Our target is the sigma subunit of an AP complex from the CS clade, a small component of the adaptors that sort cargo into vesicles. The site is a mostly helical surface, with hydrophobic side chains bordered by charged ones.

Here is the target: MIKFLLMVNKQGQTRLAKYFAEFLSTDERRALEGEVVRKCLSRTDKQCSFYEHRQYKIVYRRYASLFFMVGVDDDENELATLEFIHCFVEVLDKHFGQVCELDIMNEPEMVHYILDEMLLCGQIVDTNKTNILEPVQLLEQVQT

And here is our starting minibinder, 81 residues long: GEKEILKRLKEFREELEEIRKDPKADKEDVKKVLIEAFAYYKKNKVSDENFGILLMIVAAALLIKGVKNPRKFIEEVLKNQ

Structure prediction before any mutation:
Amino acid sequence: MIKFLLMVNKQGQTRLAKYFAEFLSTDERRALEGEVVRKCLSRTDKQCSFYEHRQYKIVYRRYASLFFMVGVDDDENELATLEFIHCFVEVLDKHFGQVCELDIMNEPEMVHYILDEMLLCGQIVDTNKTNILEPVQLLEQVQT
Amino acid sequence: GEKEILKRLKEFREELEEIRKDPKADKEDVKKVLIEAFAYYKKNKVSDENFGILLMIVAAALLIKGVKNPRKFIEEVLKNQ
């Protein structure tokens, strides 16, 4: 499961932070973000795009002037998380036309909307099992 | 096994990438992949987490193809399967 997403500039300034089912205090968030940002920015292009930090796997990618840093649990596939970041960037590029730091600062609500829609779609089966799966499961029970 | 499921999920992701990049493709092409992937999910032991990742990628494709509420689009398609 994705636990948080950060969008950070080259200077380490956070331009967007979003947490999912993580109830961290303001001080805890600042500490976590400082640690993650410092480590991601210190890594070279020759190092892989993910590492372990606290209870998270940190998956990150640079796109133009922005760094995307995603914290996931141990159950999450790092390569699938990289694909998620890639898709998210593609949606942002479609909307903004070569997305940049200024676009995030000027229209954070659209960025949150896109992110929320993508993540909520990832949870459709968990939240709607009865409406989506039950007719098929019932039919299979009768046939066996 | 698990390796075969992950390979098939990767194939679905690649089809969706091709659709996102093709200006002639539209939301109906995304819908076809979604229906096929859901049939696969139902027949196999695809984890809800792995299928959820694929749905996030479907949502990105729908957004790129001009669908404003990809969640409702997906819910409607899946309810009819």
């Amino acid at each position: 499961m994705i636990k948080f997403l950060l969008m950070v500039n080259k200077q380490g300034q956070t331009r967007l932070a979003k947490y999912f089912a993580e109830f961290l205090s303001t001080d805890e968030r600042r500490a976590l973000e400082g640690e993650v940002v410092r480590k991601c920015l210190s890594r070279t292009d020759k190092q892989c795009s993910f590492y372990e930090h606290r209870q998270y796997k940190i998956v990150y990618r640079r796109y133009a002037s922005l760094f995307f840093m995603v914290g996931v649990d141990d159950d999450e596939n790092e390569l699938a998380t990289l694909e998620f970041i890639h898709c998210f960037v593609e949606v942002l590029d479609k909307h903004f036309g070569q997305v940049c730091e200024l676009d995030i600062m000027n229209e954070p609500e659209m960025v949150h909307y896109i992110l929320d829609e993508m993540l909520l779609c990832g949870q459709i089966v968990d939240t709607n099992k009865t409406n989506i799966l039950e007719p098929v499961q019932l039919l299979e029970q009768v046939q066996t | 096994g698990e390796k075969e499921i992950l390979k098939r999920l990767k194939e679905f992701r690649e089809e969706l990438e091709e659709i996102r990049k093709d200006p002639k493709a539209d939301k109906e092409d995304v819908k076809k992949v979604l229906i096929e992937a859901f049939a696969y999910y139902k027949k196999n032991k695809v984890s809800d987490e792995n299928f959820g990742i694929l749905l996030m990628i479907v949502a990105a494709a729908l957004l790129i193809k001009g669908v404003k509420n990809p969640r409702k689009f997906i819910e409607e398609v899946l309810k009819n399967q």

Every complex we discuss is a computed model, and every binding outcome is a prediction drawn from it.

The binder lays helix 3 across target residues F84, C87, V91 and M118, while helix 4 rests on the target's C121 and I124. We compare each design with the baseline, the best sequence so far, and substitutions are always in the binder.

We begin in helix 3 with M56->Y, and predicted affinity falls sharply. The methionine nestles among target residues F84, M118, L119 and G122, whereas the tyrosine design cannot be placed reliably on the target. Perhaps a rigid ring cannot follow a surface that a flexible chain can.

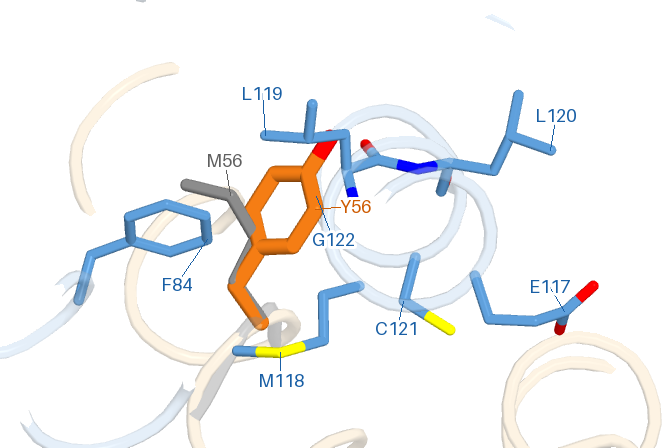
M56->Y is overlaid on the baseline pose, with the old side chain gray, the new one orange, and target residues including F84, M118 and L119 blue. The close-ups each come from a single predicted structure, whose polar contacts are dashed; some don't hold up in repeat predictions, and the text doesn't count them.

One turn along, A59->Y also brings a steep fall in predicted affinity. Alanine's methyl group sits against the target's M118 and C121, but tyrosine finds no stable partner. Binder residues A60 and I64 lose touch with target M118 and V91, respectively, and binder K68 loses its backbone hydrogen bond to target Y113. The ring seems to pry the surfaces apart.

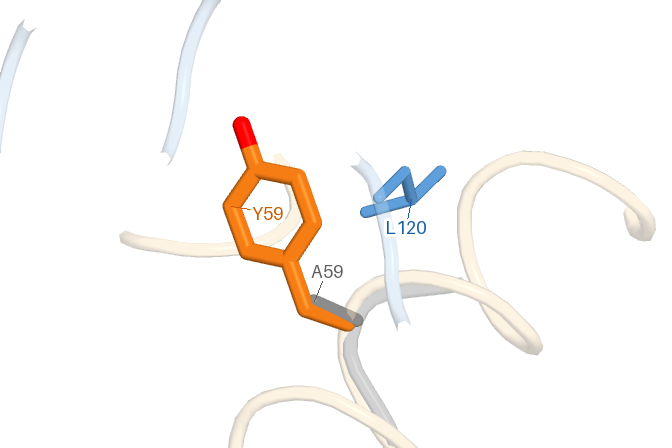
A59->Y appears near target L120, with the baseline binder overlaid on the new pose.

With K68->M, in the loop between helices 3 and 4, predicted affinity rises. Lysine and methionine make the same backbone hydrogen bond to target Y113, so the contacts don't explain the gain. An uncharged side chain may be more comfortable near the target's M110 and Y113. We carry M68 forward in the baseline.

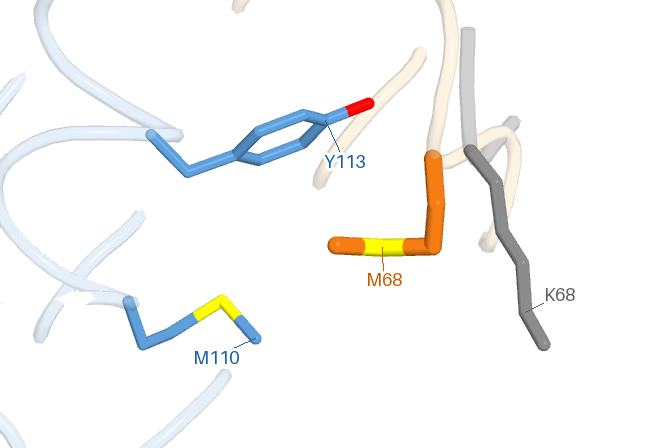
K68->M is shown beside target M110 and Y113.

Next comes A59->H, and predicted affinity falls a long way. In place of alanine's fit against target M118 and C121, we get no dependable binding arrangement. Histidine is smaller than tyrosine, but probably still too large.

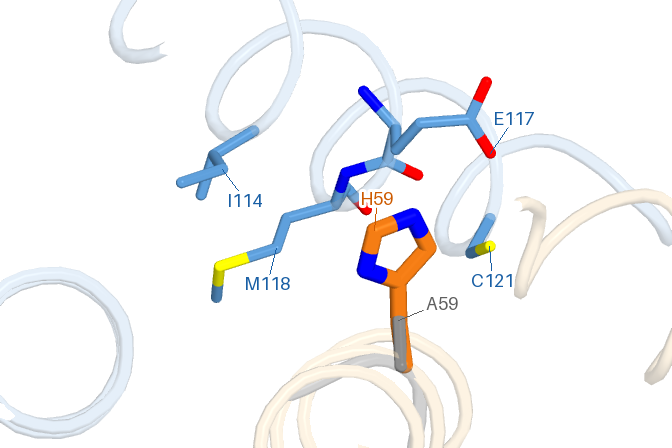
A59->H is overlaid on the baseline pose, by target I114, E117, M118 and C121.

L63->P sends predicted affinity down steeply. Leucine makes a hydrophobic contact with target V91, and with proline the binder's position becomes uncertain. Proline lacks the backbone NH that a helix uses for hydrogen bonding, so it may distort helix 3 as well as remove that contact.

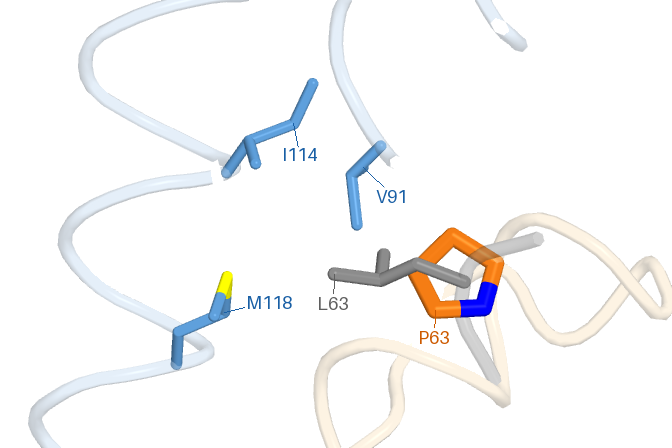
L63->P is overlaid on the baseline pose, facing target V91, I114 and M118.

What about A59->M? Predicted affinity falls heavily, and the model offers no trustworthy placement. Methionine is flexible and hydrophobic, which ought to suit alanine's partners, target M118 and C121. That points to size as the likely problem.

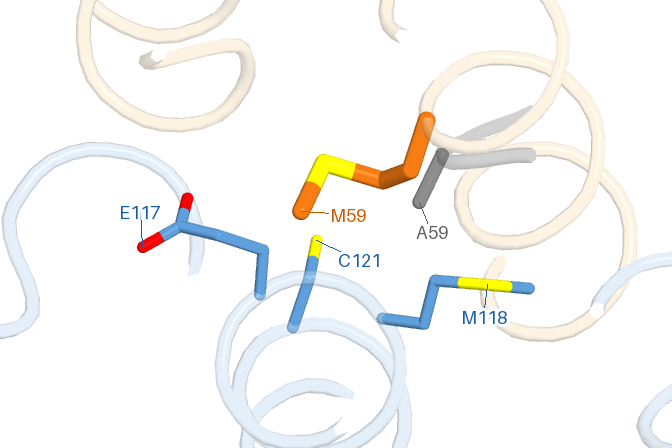
A59->M is shown with target E117, M118 and C121.

For A59->K, the fall in predicted affinity is again large. The binder shifts to another pose, where lysine lies against target L120 instead of M118 and C121. Aromatic, polar, hydrophobic and charged replacements have all fared badly, which suggests room for little more than a methyl group.

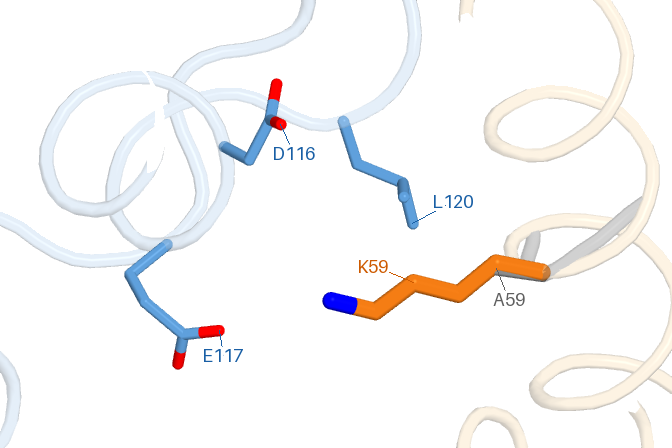
A59->K appears near target D116, E117 and L120, with the baseline binder overlaid on the new pose.

Staying in helix 3, I57->N lowers predicted affinity. Isoleucine leans on target E83 and C87, and asparagine trades that packing for a hydrogen bond to E83. Binder M56 picks up those target residues but leaves target L119 and G122, while binder A59 loses target M118. The hydrogen bond apparently doesn't repay the disturbed packing.

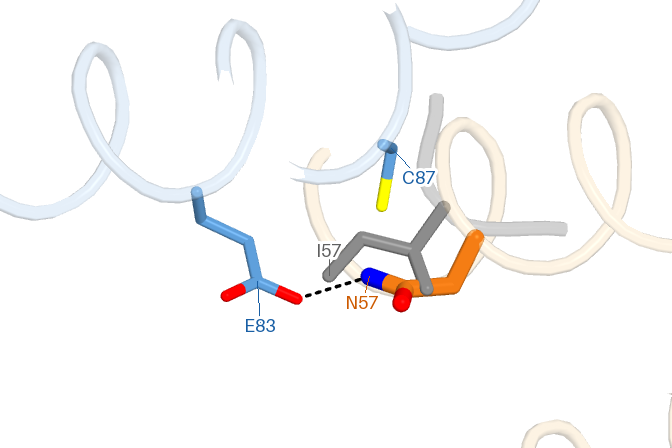
I57->N is shown opposite target E83 and C87.

Over in helix 4, L78->R makes predicted affinity fall sharply. Leucine touches target I132, while arginine holds no consistent contact and the binder docks differently. Although this position is near the end of the chain, its hydrophobic contact may help set the orientation.

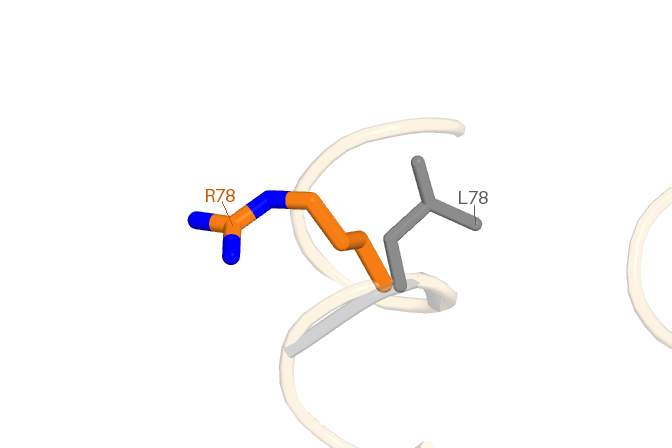
L78->R is shown with the baseline binder overlaid on the new pose and no target residue near enough to draw.

Now take G52->T, in helix 3, where predicted affinity falls far below the baseline. Glycine only grazes target G122, while threonine presses against it and hydrogen-bonds to its backbone. Meanwhile, binder M56 loses target G122, and binder K42 loses target L133. Facing glycines let backbones approach closely, so a side chain here may act as a wedge.

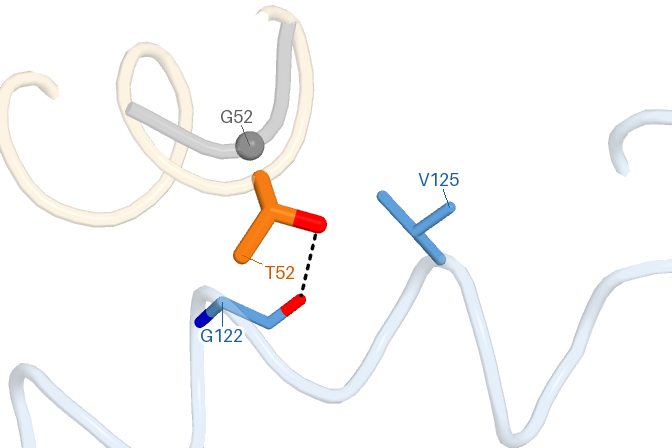
G52->T is shown next to target G122 and V125.

With E75->V, in helix 4, predicted affinity falls. Valine keeps glutamate's contact with target I124 but cannot make its hydrogen bond to target N128, a plausible source of the loss. Elsewhere, binder L55 gains target I124, and binder K42 parts from target L133.

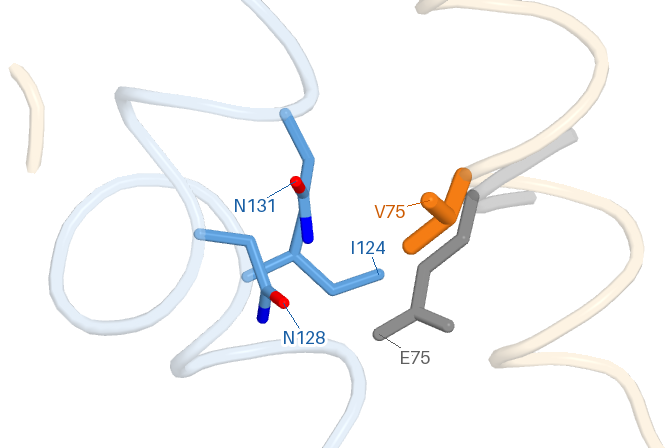
E75->V is shown with target I124, N128 and N131.

In helix 2, F38->L also lowers predicted affinity. The phenylalanine ring spans target I132 and L133, whereas leucine just brushes I132. Its shorter reach seems to matter in this baseline, even though binder L55 picks up target I124.

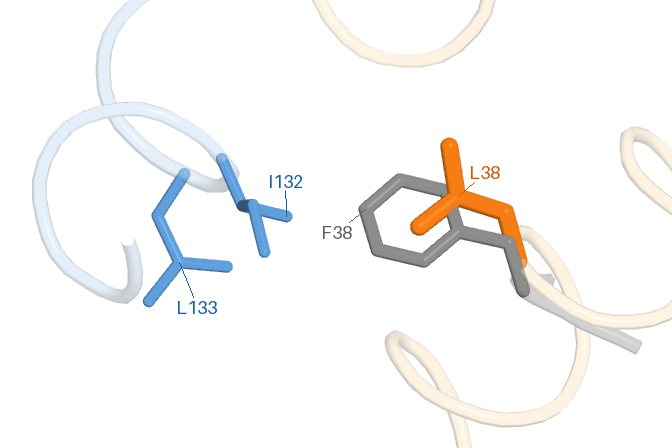
F38->L is shown beside target I132 and L133.

G52->K produces a large fall in predicted affinity. Where glycine hardly meets the target, lysine lies along target G122 and V125 and forms a salt bridge with target D126. That sounds attractive, but binder M56 loses target G122, just as it does with threonine. We can infer that close approach is worth more here than added contacts.

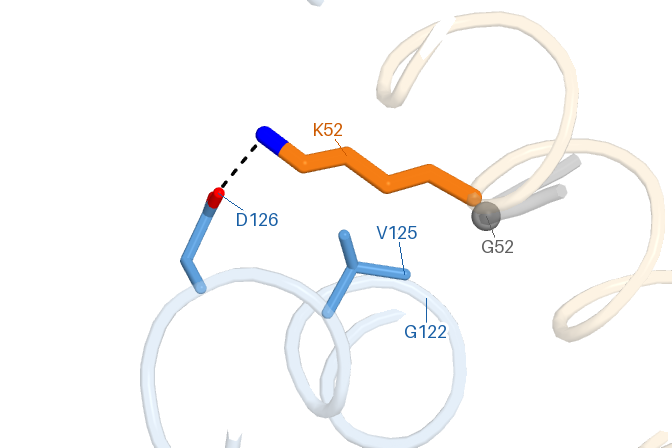
G52->K is shown with target G122, V125 and D126.

When we come to M56->W, predicted affinity falls. Tryptophan keeps target F84 and L119 and reaches I2 and A80, but gives up M118 and G122. Its neighbors adjust too: binder L63, for example, gains target M118 as binder A60 loses it. Tryptophan costs less than the smaller tyrosine does, so shape and polarity probably matter, beyond bulk alone.

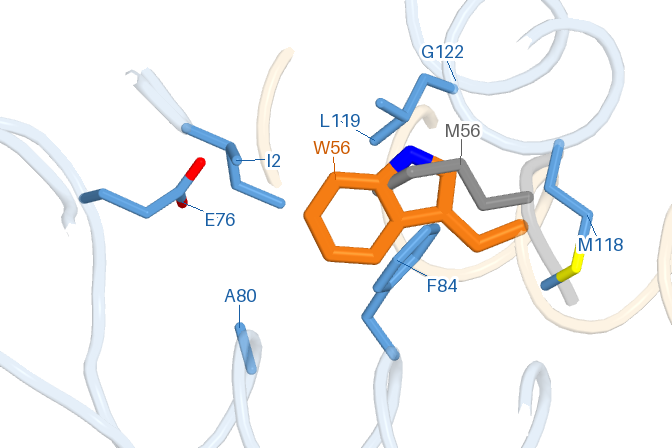
M56->W is shown among target residues including I2, A80, F84, M118 and L119.

E75->Q brings predicted affinity down. Glutamine has nearly glutamate's shape and still touches target I124, yet the hydrogen bond to target N128 disappears. Taken with valine, this suggests a preference for the charged carboxylate, a stronger hydrogen-bond acceptor than an amide.

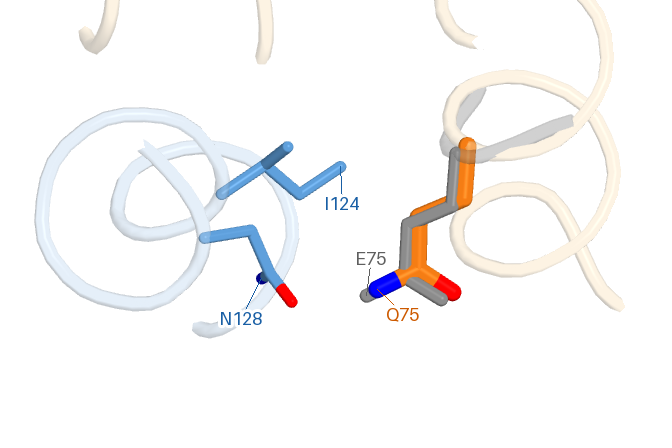
E75->Q is shown near target I124 and N128.

Toward the end of helix 3, I64->D causes a steep fall in predicted affinity. Isoleucine fits against target E90, V91 and K94, and aspartate retains only K94. Farther away, binder R13 loses target E83, and binder F38 and K42 lose target L133. The substitution removes hydrophobic surface and puts a negative charge near target E90, and both probably hurt.

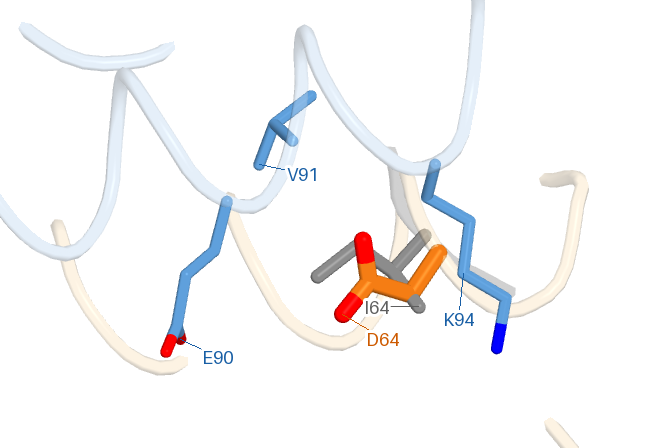
I64->D is shown facing target E90, V91 and K94.

Near the other end of that helix, I53->Y raises predicted affinity. Isoleucine touches only target A80. Tyrosine keeps that contact and extends to a target loop, lying against E76 and N77 and hydrogen-bonding to E76 and the backbone of N77. A ring with a polar tip seems well suited to this edge, enough to outweigh binder F38 losing target I132 and L133, and binder K42 losing L133. Y53 joins M68 in the baseline.

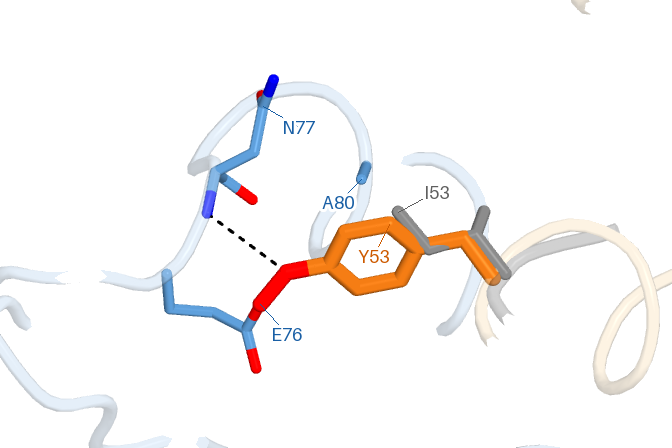
I53->Y is shown with target E76, N77 and A80.

On that baseline, M56->H makes predicted affinity fall sharply. Histidine keeps target F84 and L119 and touches G122, but loses M118. Binder Y53 also loses its hold on target E76 and its hydrogen bond to the target's N77 backbone. A polar ring probably fits this hydrophobic patch poorly and unsettles its neighbor.

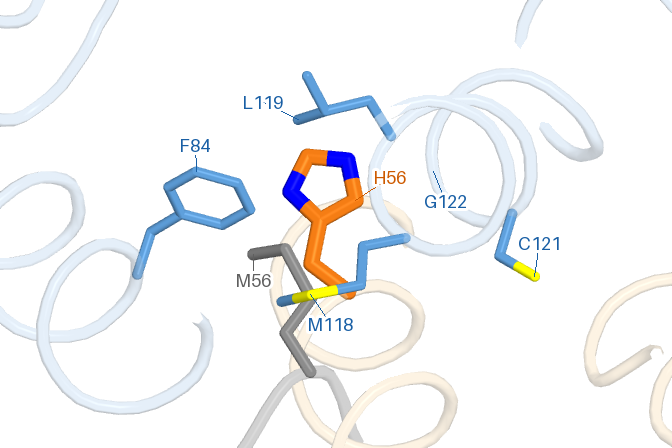
M56->H is shown among target F84, M118, L119, C121 and G122.

So our best design carries K68->M and I53->Y. Its predicted affinity is far above that of the start, and its interface is modeled with confidence.

Here is its sequence: GEKEILKRLKEFREELEEIRKDPKADKEDVKKVLIEAFAYYKKNKVSDENFGYLLMIVAAALLIKGVMNPRKFIEEVLKNQ

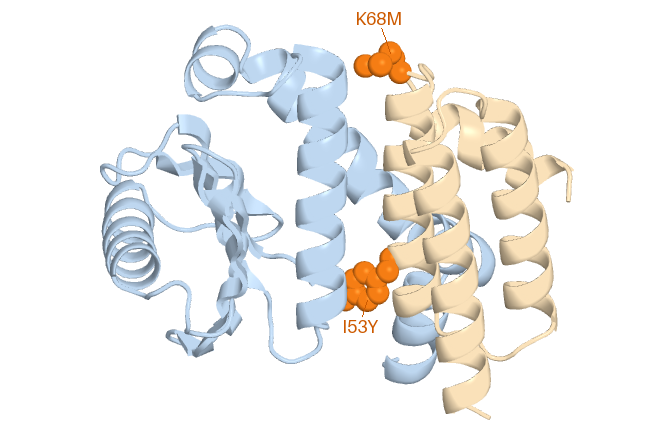
The whole final complex shows the target in pale blue and the binder in pale orange, with the side chains from I53->Y and K68->M as orange spheres.

What, then, does this target want? The predictions favor a closely fitted helix 3, with flexible, hydrophobic M56 against target F84, M118 and L119, and with nonpolar I57, L63 and I64 covering the surface around target C87 and V91. They favor very small residues where the chains seem to come closest, with glycine at binder position 52 and alanine at 59.

Around that core, they favor tyrosine at binder position 53 to reach the target's E76 and N77, methionine over lysine at 68, glutamate at 75 and leucine at 78. Phenylalanine is preferred to leucine at binder position 38, although its contacts are absent from the final model, as is the hydrogen bond from binder E75. Binder R13, R20 and D48 form modeled salt bridges with target E83, E90 and K129, respectively, but no substitution tests them.

The predictions argue against larger side chains at binder positions 52 and 59, rings at 56, proline within helix 3, and polar or charged replacements at 57, 64 and 78. Above all, they favor adding contacts at the edge while leaving the central packing largely intact.